# Mutating a minibinder against a treble-clef zinc-finger domain

The starting design was an 87-residue minibinder that laid one face of its β-sheet against the loops and helices of its target, the Elongation factor G-binding protein C-terminal treble-clef zinc-finger domain-containing protein from Micrococcaceae. All structures and binding outcomes here came from computation, and none was measured.

Target sequence: MSAEALAGCFVNATRREAAGAVPPFPLAEYHWEAMEFLGWRDQRDRTRAYLVVEVDGVLRGAVLRATHTPGVHGVCALCRDVTELAGVRMFSARRAGDAGRSGNSVATLIHEDFHCNEYARRLPTPMVGALDPELFRPQRVEALQQRCIGFMRRIIG

Starting design: MKEEEILREFLENINSGDPLGIITIGKFLLFADQEVGYILAFLIDTEEKKIVGFKHEPYDPNSTPEEIAKLMYRILKELYDEYLAKQ

The predicted pose of the binder on its target:
């Protein structure tokens, strides 16, 4: 992933908003092979966040806005992790194109730290005790990727 | 919340491609998730931030969305009732 590809991938952003979507770490420092998506909070505006996922071989990004007070308990819709319940927050994304210009948005619960790649790989202790973790971990990781793609498709329309 | 309303919500989730069931009872969050081959159900104490109950059940791959919704509800009810019986 190049800086140019990242800056150009946002489907619901002005050029100014996309230019402000700067990840907290250099792109070369990410462990891309263990990531189904890239997500981060804006370092200056804490209500803003970014989510980037590959959809059908094409990089797609969305600008998100937090719409809830911190501390809401719920299940992250992307990773479905039940071990990290604190820090799940409602994020809204303006839809792309005419729908977004008409004020339409999609919203979902996401871990506000965007560590869902790690959480999808971390199976709950009762599940590990009852089921084969090496069977289920790949399925949960793939499910995370598909849910991120699905969320992006809801934004794109 | 009535069973009929809960089942309708589960069915809507399944039909929208998001096969999950959530029930909130006070501090408890009951969460059912359809995995390949299994319905997984968790009872979570949100004050203690702990999973306090877990069940899993295989399902018939030919099940209808209505059958999956009913299975999710039954498993969650069983899980909650079993937890209360132990307290």
């Amino acid at each position: 992933m190049s800086a140019e590809a990242l800056a150009g991938c946002f489907v619901n952003a002005t050029r100014r908003e996309a230019a402000g979507a700067v990840p907290p770490f250099p792109l070369a420092e990410y462990h891309w092979e263990a990531m189904e998506f890239l997500g981060w909070r804006d370092q200056r505006d804490r209500t803003r966040a970014y989510l980037v996922v590959e959809v059908d071989g094409v990089l797609r990004g969305a600008v998100l806005r937090a719409t809830h007070t911190p501390g809401v308990h719920g299940v992250c819709a992307l990773c479905r992790d039940v071990t990290e319940l604190a820090g799940v927050r409602m994020f809204s994304a303006r839809r792309a194109g005419d729908a977004g210009r008409s004020g339409n948005s999609v919203a979902t619960l996401i871990h506000e730290d965007f560590h869902c790649n790690e959480y999808a790989r971390r199976l709950p202790t009762p599940m590990v005790g009852a089921l084969d973790p090496e069977l289920f971990r790949p399925q949960r990781v793939e499910a995370l990727q598909q849910r991120c793609i699905g969320f992006m498709r809801r934004i794109i329309g | 919340m009535k069973e009929e309303e809960i089942l309708r919500e589960f069915l809507e989730n399944i039909n929208s491609g998001d096969p999950l069931g959530i029930i909130t009872i006070g501090k408890f969050l009951l969460f059912a998730d359809q995995e390949v081959g299994y319905i997984l159900a968790f009872l979570i104490d949100t004050e203690e931030k702990k999973i306090v109950g877990f069940k899993h059940e295989p399902y018939d791959p030919n099940s209808t969305p209505e059958e999956i919704a009913k299975l999710m509800y039954r498993i969650l009810k069983e899980l909650y009732d079993e937890y209360l019986a132990k307290q």

The binder's Phe31, Phe42, Ile44 and Ile51 gathered around the target's Val82. Further along the sheet, the binder's Tyr38, Leu40, Phe54 and His56 covered a hydrophobic stretch of the target running from Pro126 to Phe136. The binder's Asp18 and Asp33 formed salt bridges with target Arg80, and its Glu35 paired with target Arg140. Each mutant was built on the working design, the best one up to that point, and compared with it.

## 1. D33N and F54L

Together, D33N and F54L ranked far lower than the starting design. The mutant could not be placed reliably on the target, so its contacts were unknown. Asn33 lacked the charge that had paired with target Arg80, and Leu54 offered less surface than the ring that had covered target Pro126, Met127 and Ala130. Either loss could have been responsible.

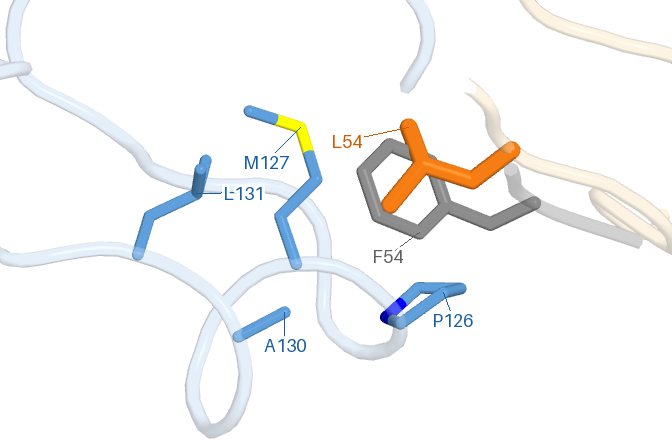
F54L beside target Pro126, Met127, Ala130 and Leu131, with the old side chain in gray, the new one in orange and target residues in blue. The close-ups each come from a single predicted structure, whose polar contacts are dashed; the description keeps to bonds found in a majority of the models.

## 2. D33S and I51F

With D33S and I51F, the modelled interaction got weaker. Ser33 gave up the salt bridge to target Arg80 and found no other partner. Phe51 kept the isoleucine's contacts with target Val82, Pro124 and Pro126 and added Thr83. The lost charge pair seemed the likelier cause, although the two mutations were not separated.

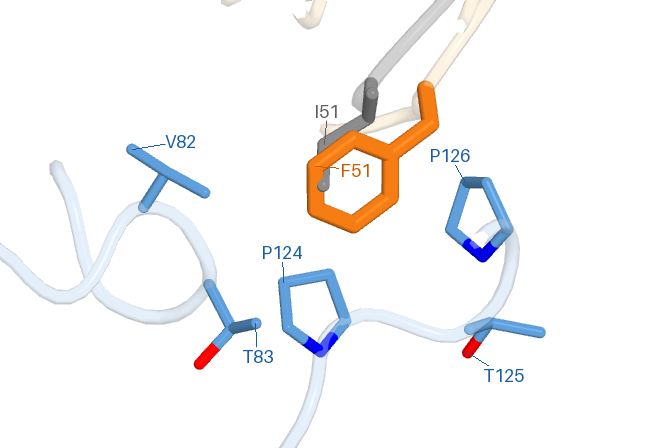
I51F among target Val82, Thr83, Pro124, Thr125 and Pro126.

## 3. L29F and H56Y

L29F and H56Y were predicted to be harmless, with no clear benefit. Leu29 had only grazed target Val75, whereas Phe29 lay against Gly74, Val75 and Leu85. Tyr56 added target Ala130 to the histidine's contact with Leu131. The larger rings evidently fitted, but touching more surface brought no advantage, and neither was kept.

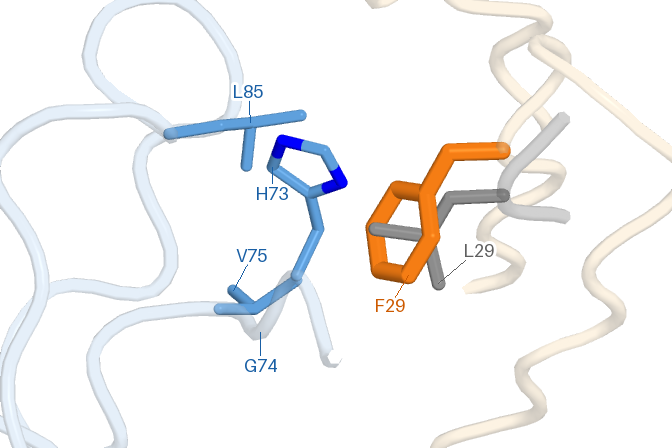
L29F near target His73, Gly74, Val75 and Leu85.

## 4. E9V, P19L and V36K

The combination of E9V, P19L and V36K was disfavored by the calculation. Binder position 9, in the first helix, stayed clear of the target. Leu19 brushed target Arg80 as the proline had, and Lys36 rested on target Gln139 as the valine had. Elsewhere, the binder's Glu35 gained target Phe136 and its Tyr38 lost target Leu131. These small shifts did not explain the result.

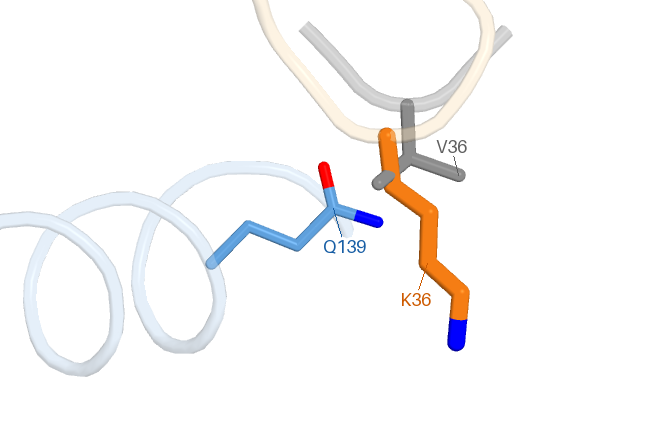
V36K next to target Gln139.

## 5. L29I, L40F and F42M

Predicted affinity was much lower for the mutant carrying L29I, L40F and F42M, and no dependable binding mode emerged. Leu29 had been marginal, but Leu40 had sat on target Met127, and Phe42 against target Val82 and Pro124. Crowding at position 40 and loss of the ring at 42 were both plausible causes.

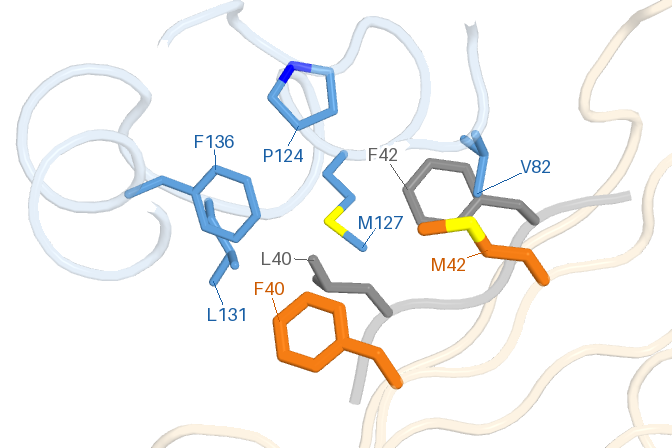
L40F and F42M facing target Val82, Pro124, Met127, Leu131 and Phe136.

## 6. D18E and F42L

D18E with F42L was predicted to be very harmful. The position of the binder again became uncertain. Glu18 preserved the charge that had paired with target Arg80 but lengthened the side chain, while Leu42 removed the aromatic ring from target Val82 and Pro124. This mutant alone could not apportion the damage.

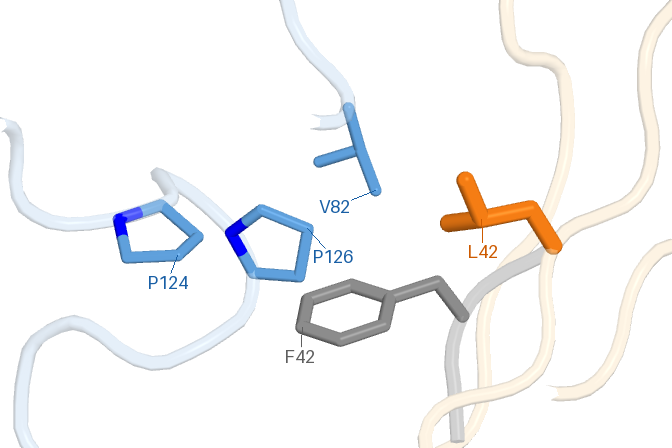
F42L with target Val82, Pro124 and Pro126.

## 7. Y73F

Y73F left the ranking essentially unchanged and was not carried forward. This residue in the binder's second helix made no lasting contact with the target, with or without its hydroxyl. The binder's Asp33 settled against target Arg80, while its Val36 and Tyr38 lost target Gln139 and Leu131 respectively, with little net effect.

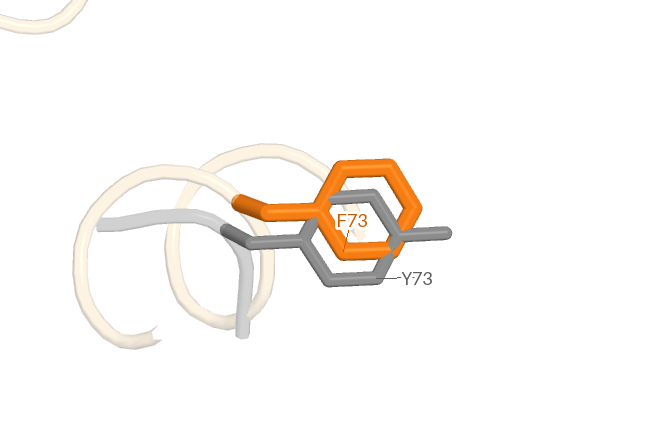
Y73F, with no target residue near enough to be drawn.

## 8. Y38V, I44M and I51Q

The calculation strongly disfavored Y38V, I44M and I51Q together. It produced no trustworthy complex. Val38 was much smaller than the tyrosine that had reached target Leu131 and Phe136, and Met44 put a flexible chain where isoleucine had met target Val82 and Leu85. Gln51 brought a polar amide to the nonpolar patch of target Val82, Pro124 and Pro126. Any of these could have spoiled the fit.

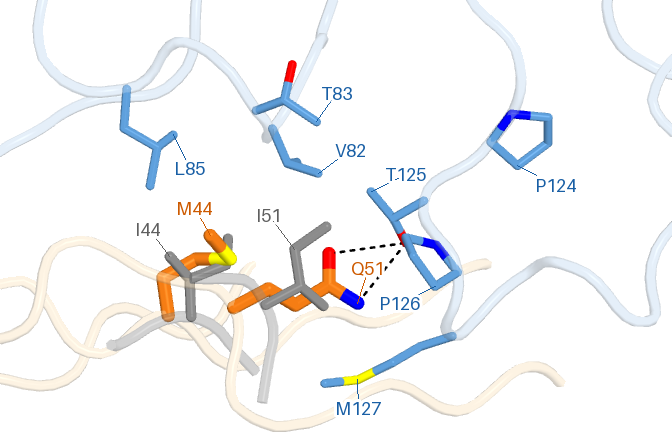
I51Q and I44M opposite target Val82, Thr83, Leu85, Pro124, Thr125, Pro126 and Met127.

## 9. F42L

On its own, F42L made the modelled interaction far weaker. The binder had no well-defined placement, so this mutation was sufficient to account for mutant 6, leaving the effect of D18E unknown. Leucine is hydrophobic too, which suggested that target Val82 and Pro124 needed the size or flat shape of phenylalanine. The methionine in mutant 5 fitted that reading.

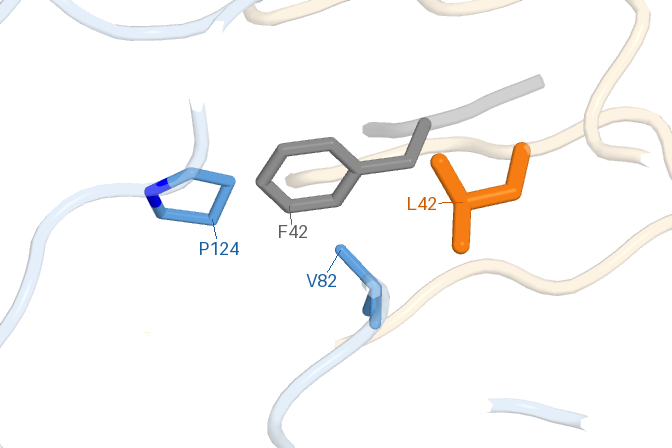
F42L opposite target Val82 and Pro124.

## 10. D33F

D33F ranked lower than the working design, still the starting sequence. Its arrangement on the target was too uncertain to interpret. Phenylalanine could not form the aspartate's salt bridge with target Arg80, and it put bulk in a positively charged region. Together with the asparagine and serine mutants, this suggested that the charge mattered.

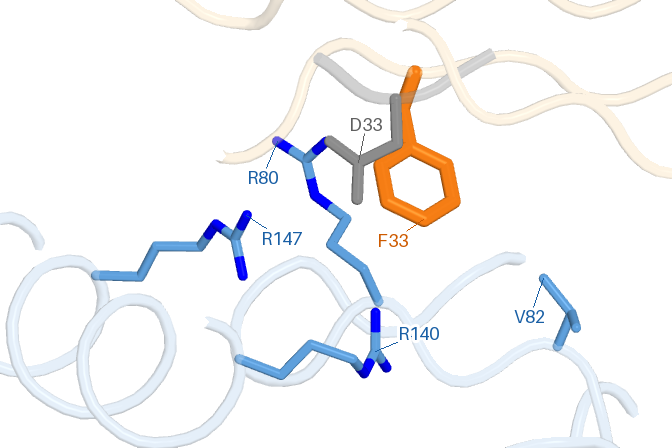
D33F near target Arg80, Val82, Arg140 and Arg147.

## 11. Y38Q, I51Y and F54Y

Introducing Y38Q, I51Y and F54Y lowered predicted affinity sharply. No convincing complex was obtained. Gln38 removed the ring that had met target Leu131 and Phe136, and the two tyrosines brought hydroxyls toward the nonpolar surface around target Pro126. Burying polar groups without partners is costly and may have been the problem, but no single mutation could be blamed.

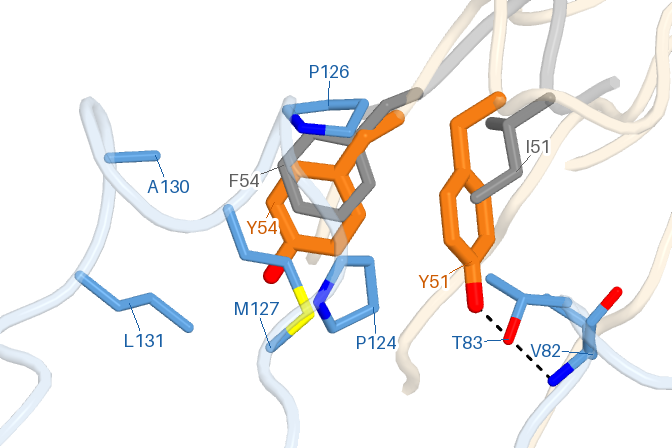
I51Y and F54Y beside target Val82, Thr83, Pro124, Pro126, Met127, Ala130 and Leu131.

## 12. N13D, P19L and E35L

N13D, P19L and E35L were jointly predicted to be helpful, and this mutant became the working design. Leu35 traded the salt bridge with target Arg140 for hydrophobic contact with target Phe136. Leu19 made a backbone hydrogen bond to target Arg80, which the proline had only skimmed. Leucine has the backbone NH that proline lacks, though the same mutation had made no such bond in mutant 4.

Position 13 stayed off the target, but its loop became more engaged. The binder's Asn15 hydrogen-bonded to target Thr108 and Arg154, and its Asp18 added a backbone hydrogen bond to target Arg80. These gains may have outweighed the lost salt bridge and the lapsed contact between binder Tyr38 and target Leu131. No mutation could be credited individually.

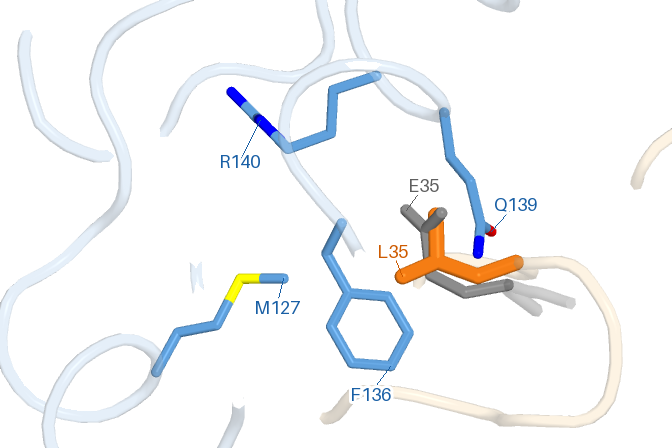
E35L among target Met127, Phe136, Gln139 and Arg140.

## 13. L20M and V36K

The modelled interaction got stronger with L20M and V36K, and both were carried forward. Met20 kept the leucine's contact with target Arg80 and also reached Ala77. Lys36 lacked the backbone hydrogen bond that Val36 had by then made to target Gln139, but it lay along Leu135, Phe136 and Gln139, presumably using its long aliphatic stem.

The binder's Ile14 also gained a backbone hydrogen bond to target Arg154, and its Asn15 met target Arg147 and Phe151. Since P19L and V36K had now both appeared in improved designs, the setback in mutant 4 probably reflected E9V or the different surrounding sequence.

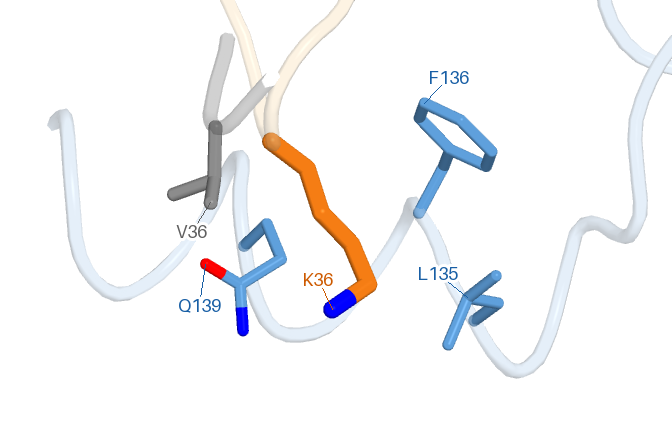
V36K alongside target Leu135, Phe136 and Gln139.

## 14. S16P

S16P was favored by the calculation and joined the working design. Ser16 had lightly touched target Arg80 and Arg147, and Pro16 made no persistent contact at all. Instead, the binder's Ile14 settled onto target Ala77, Gly150 and Phe151, while its Asn15 let go of target Thr108, Arg147 and Phe151. Proline restricts the backbone, so it probably held the loop in a shape that presented Ile14 to this hydrophobic patch.

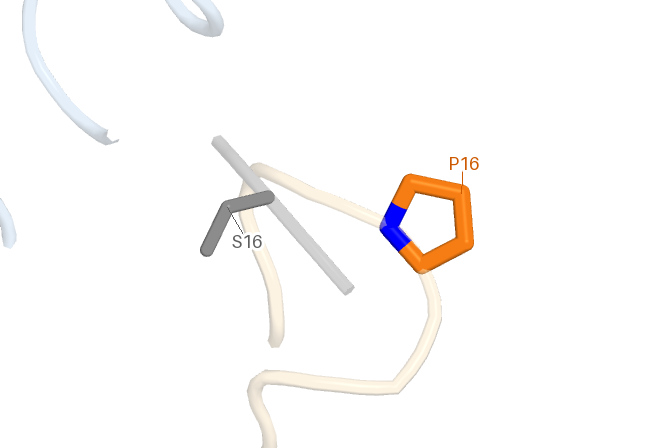
S16P, with the old binder laid onto the new pose and no target residue near enough to be drawn.

## 15. D33E

Predicted affinity was lower with D33E, so the aspartate stayed. Asp33 by now formed salt bridges with target Arg80 and Arg147. Glu33 kept these and added Arg140, and the binder's Lys36 gained a backbone hydrogen bond to target Gln139. However, binder Ile14 came away from target Ala77, Gly150 and Phe151. The longer side chain may have shifted the binder enough to unseat that loop, implying that length mattered here as well as charge.

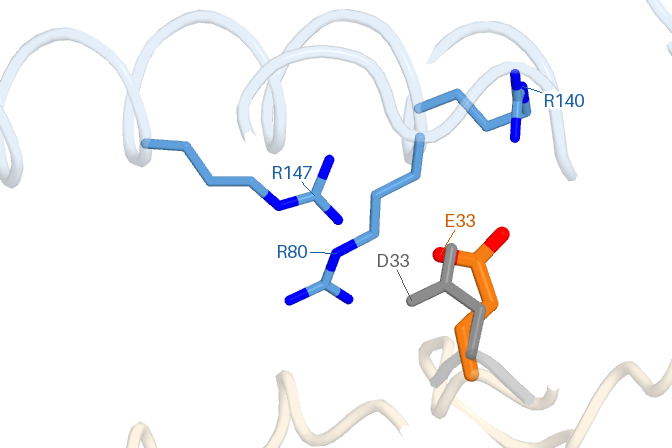
D33E with target Arg80, Arg140 and Arg147.

## 16. L71K

L71K was predicted to be harmful and was dropped. Neither leucine nor lysine at this position in the binder's second helix engaged the target, yet binder Ile14 again lost target Ala77, Gly150 and Phe151. Replacing a hydrophobic residue with a charged one may have disturbed the binder's own packing, but the contacts did not show how the effect reached the loop.

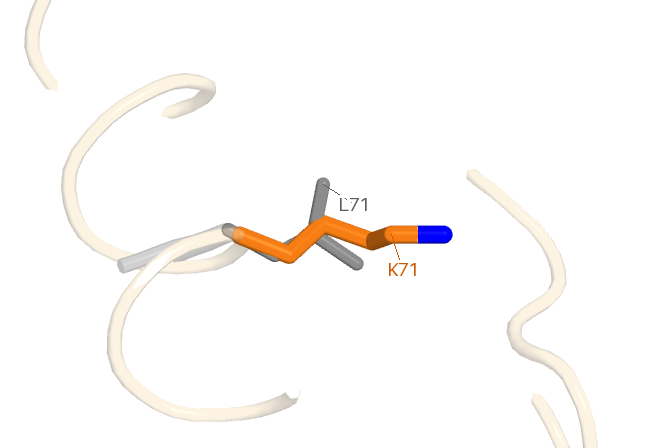
L71K, with no target residue close enough to be shown.

## The best design and what the target wants

Mutant 14 was the best overall. It carried N13D, S16P, P19L, L20M, E35L and V36K, ranked far higher than the starting design and had a confidently predicted interface.

Final design: MKEEEILREFLEDINPGDLMGIITIGKFLLFADQLKGYILAFLIDTEEKKIVGFKHEPYDPNSTPEEIAKLMYRILKELYDEYLAKQ

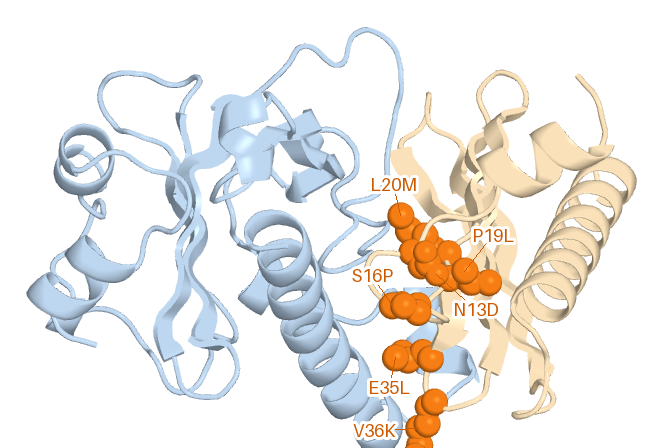
The whole final complex, with the target in pale blue, the binder in pale orange and side chains that differ from the start as orange spheres.

The predictions favored a hydrophobic sheet face, with the binder's Phe31, Phe42, Ile44 and Ile51 around target Val82, and its Tyr38, Leu40, Phe54 and His56 along the stretch from target Pro126 to Phe136. The evidence was clearest for phenylalanine at binder position 42. They also favored a short acidic side chain at binder position 33, where aspartate joined Asp18 in pairing with target Arg80 and Arg147.

Around that core, the calculation favored a binder loop containing Pro16 that set Ile14 against target Ala77, Gly150 and Phe151. The binder's Leu19 bonded to target Arg80 through its backbone, its Met20 reached target Ala77, and its Leu35 and Lys36 laid aliphatic surface on target Phe136, although these were adopted only in combinations.

The predictions argued against removing the ring at binder position 42, neutralizing or lengthening Asp33, or putting lysine at position 71. Less certainly, they disfavored polar groups on the hydrophobic face. Extra contacts alone were a poor guide: larger rings at positions 29 and 56 gained nothing, and an added salt bridge at 33 came with a weaker modelled interaction.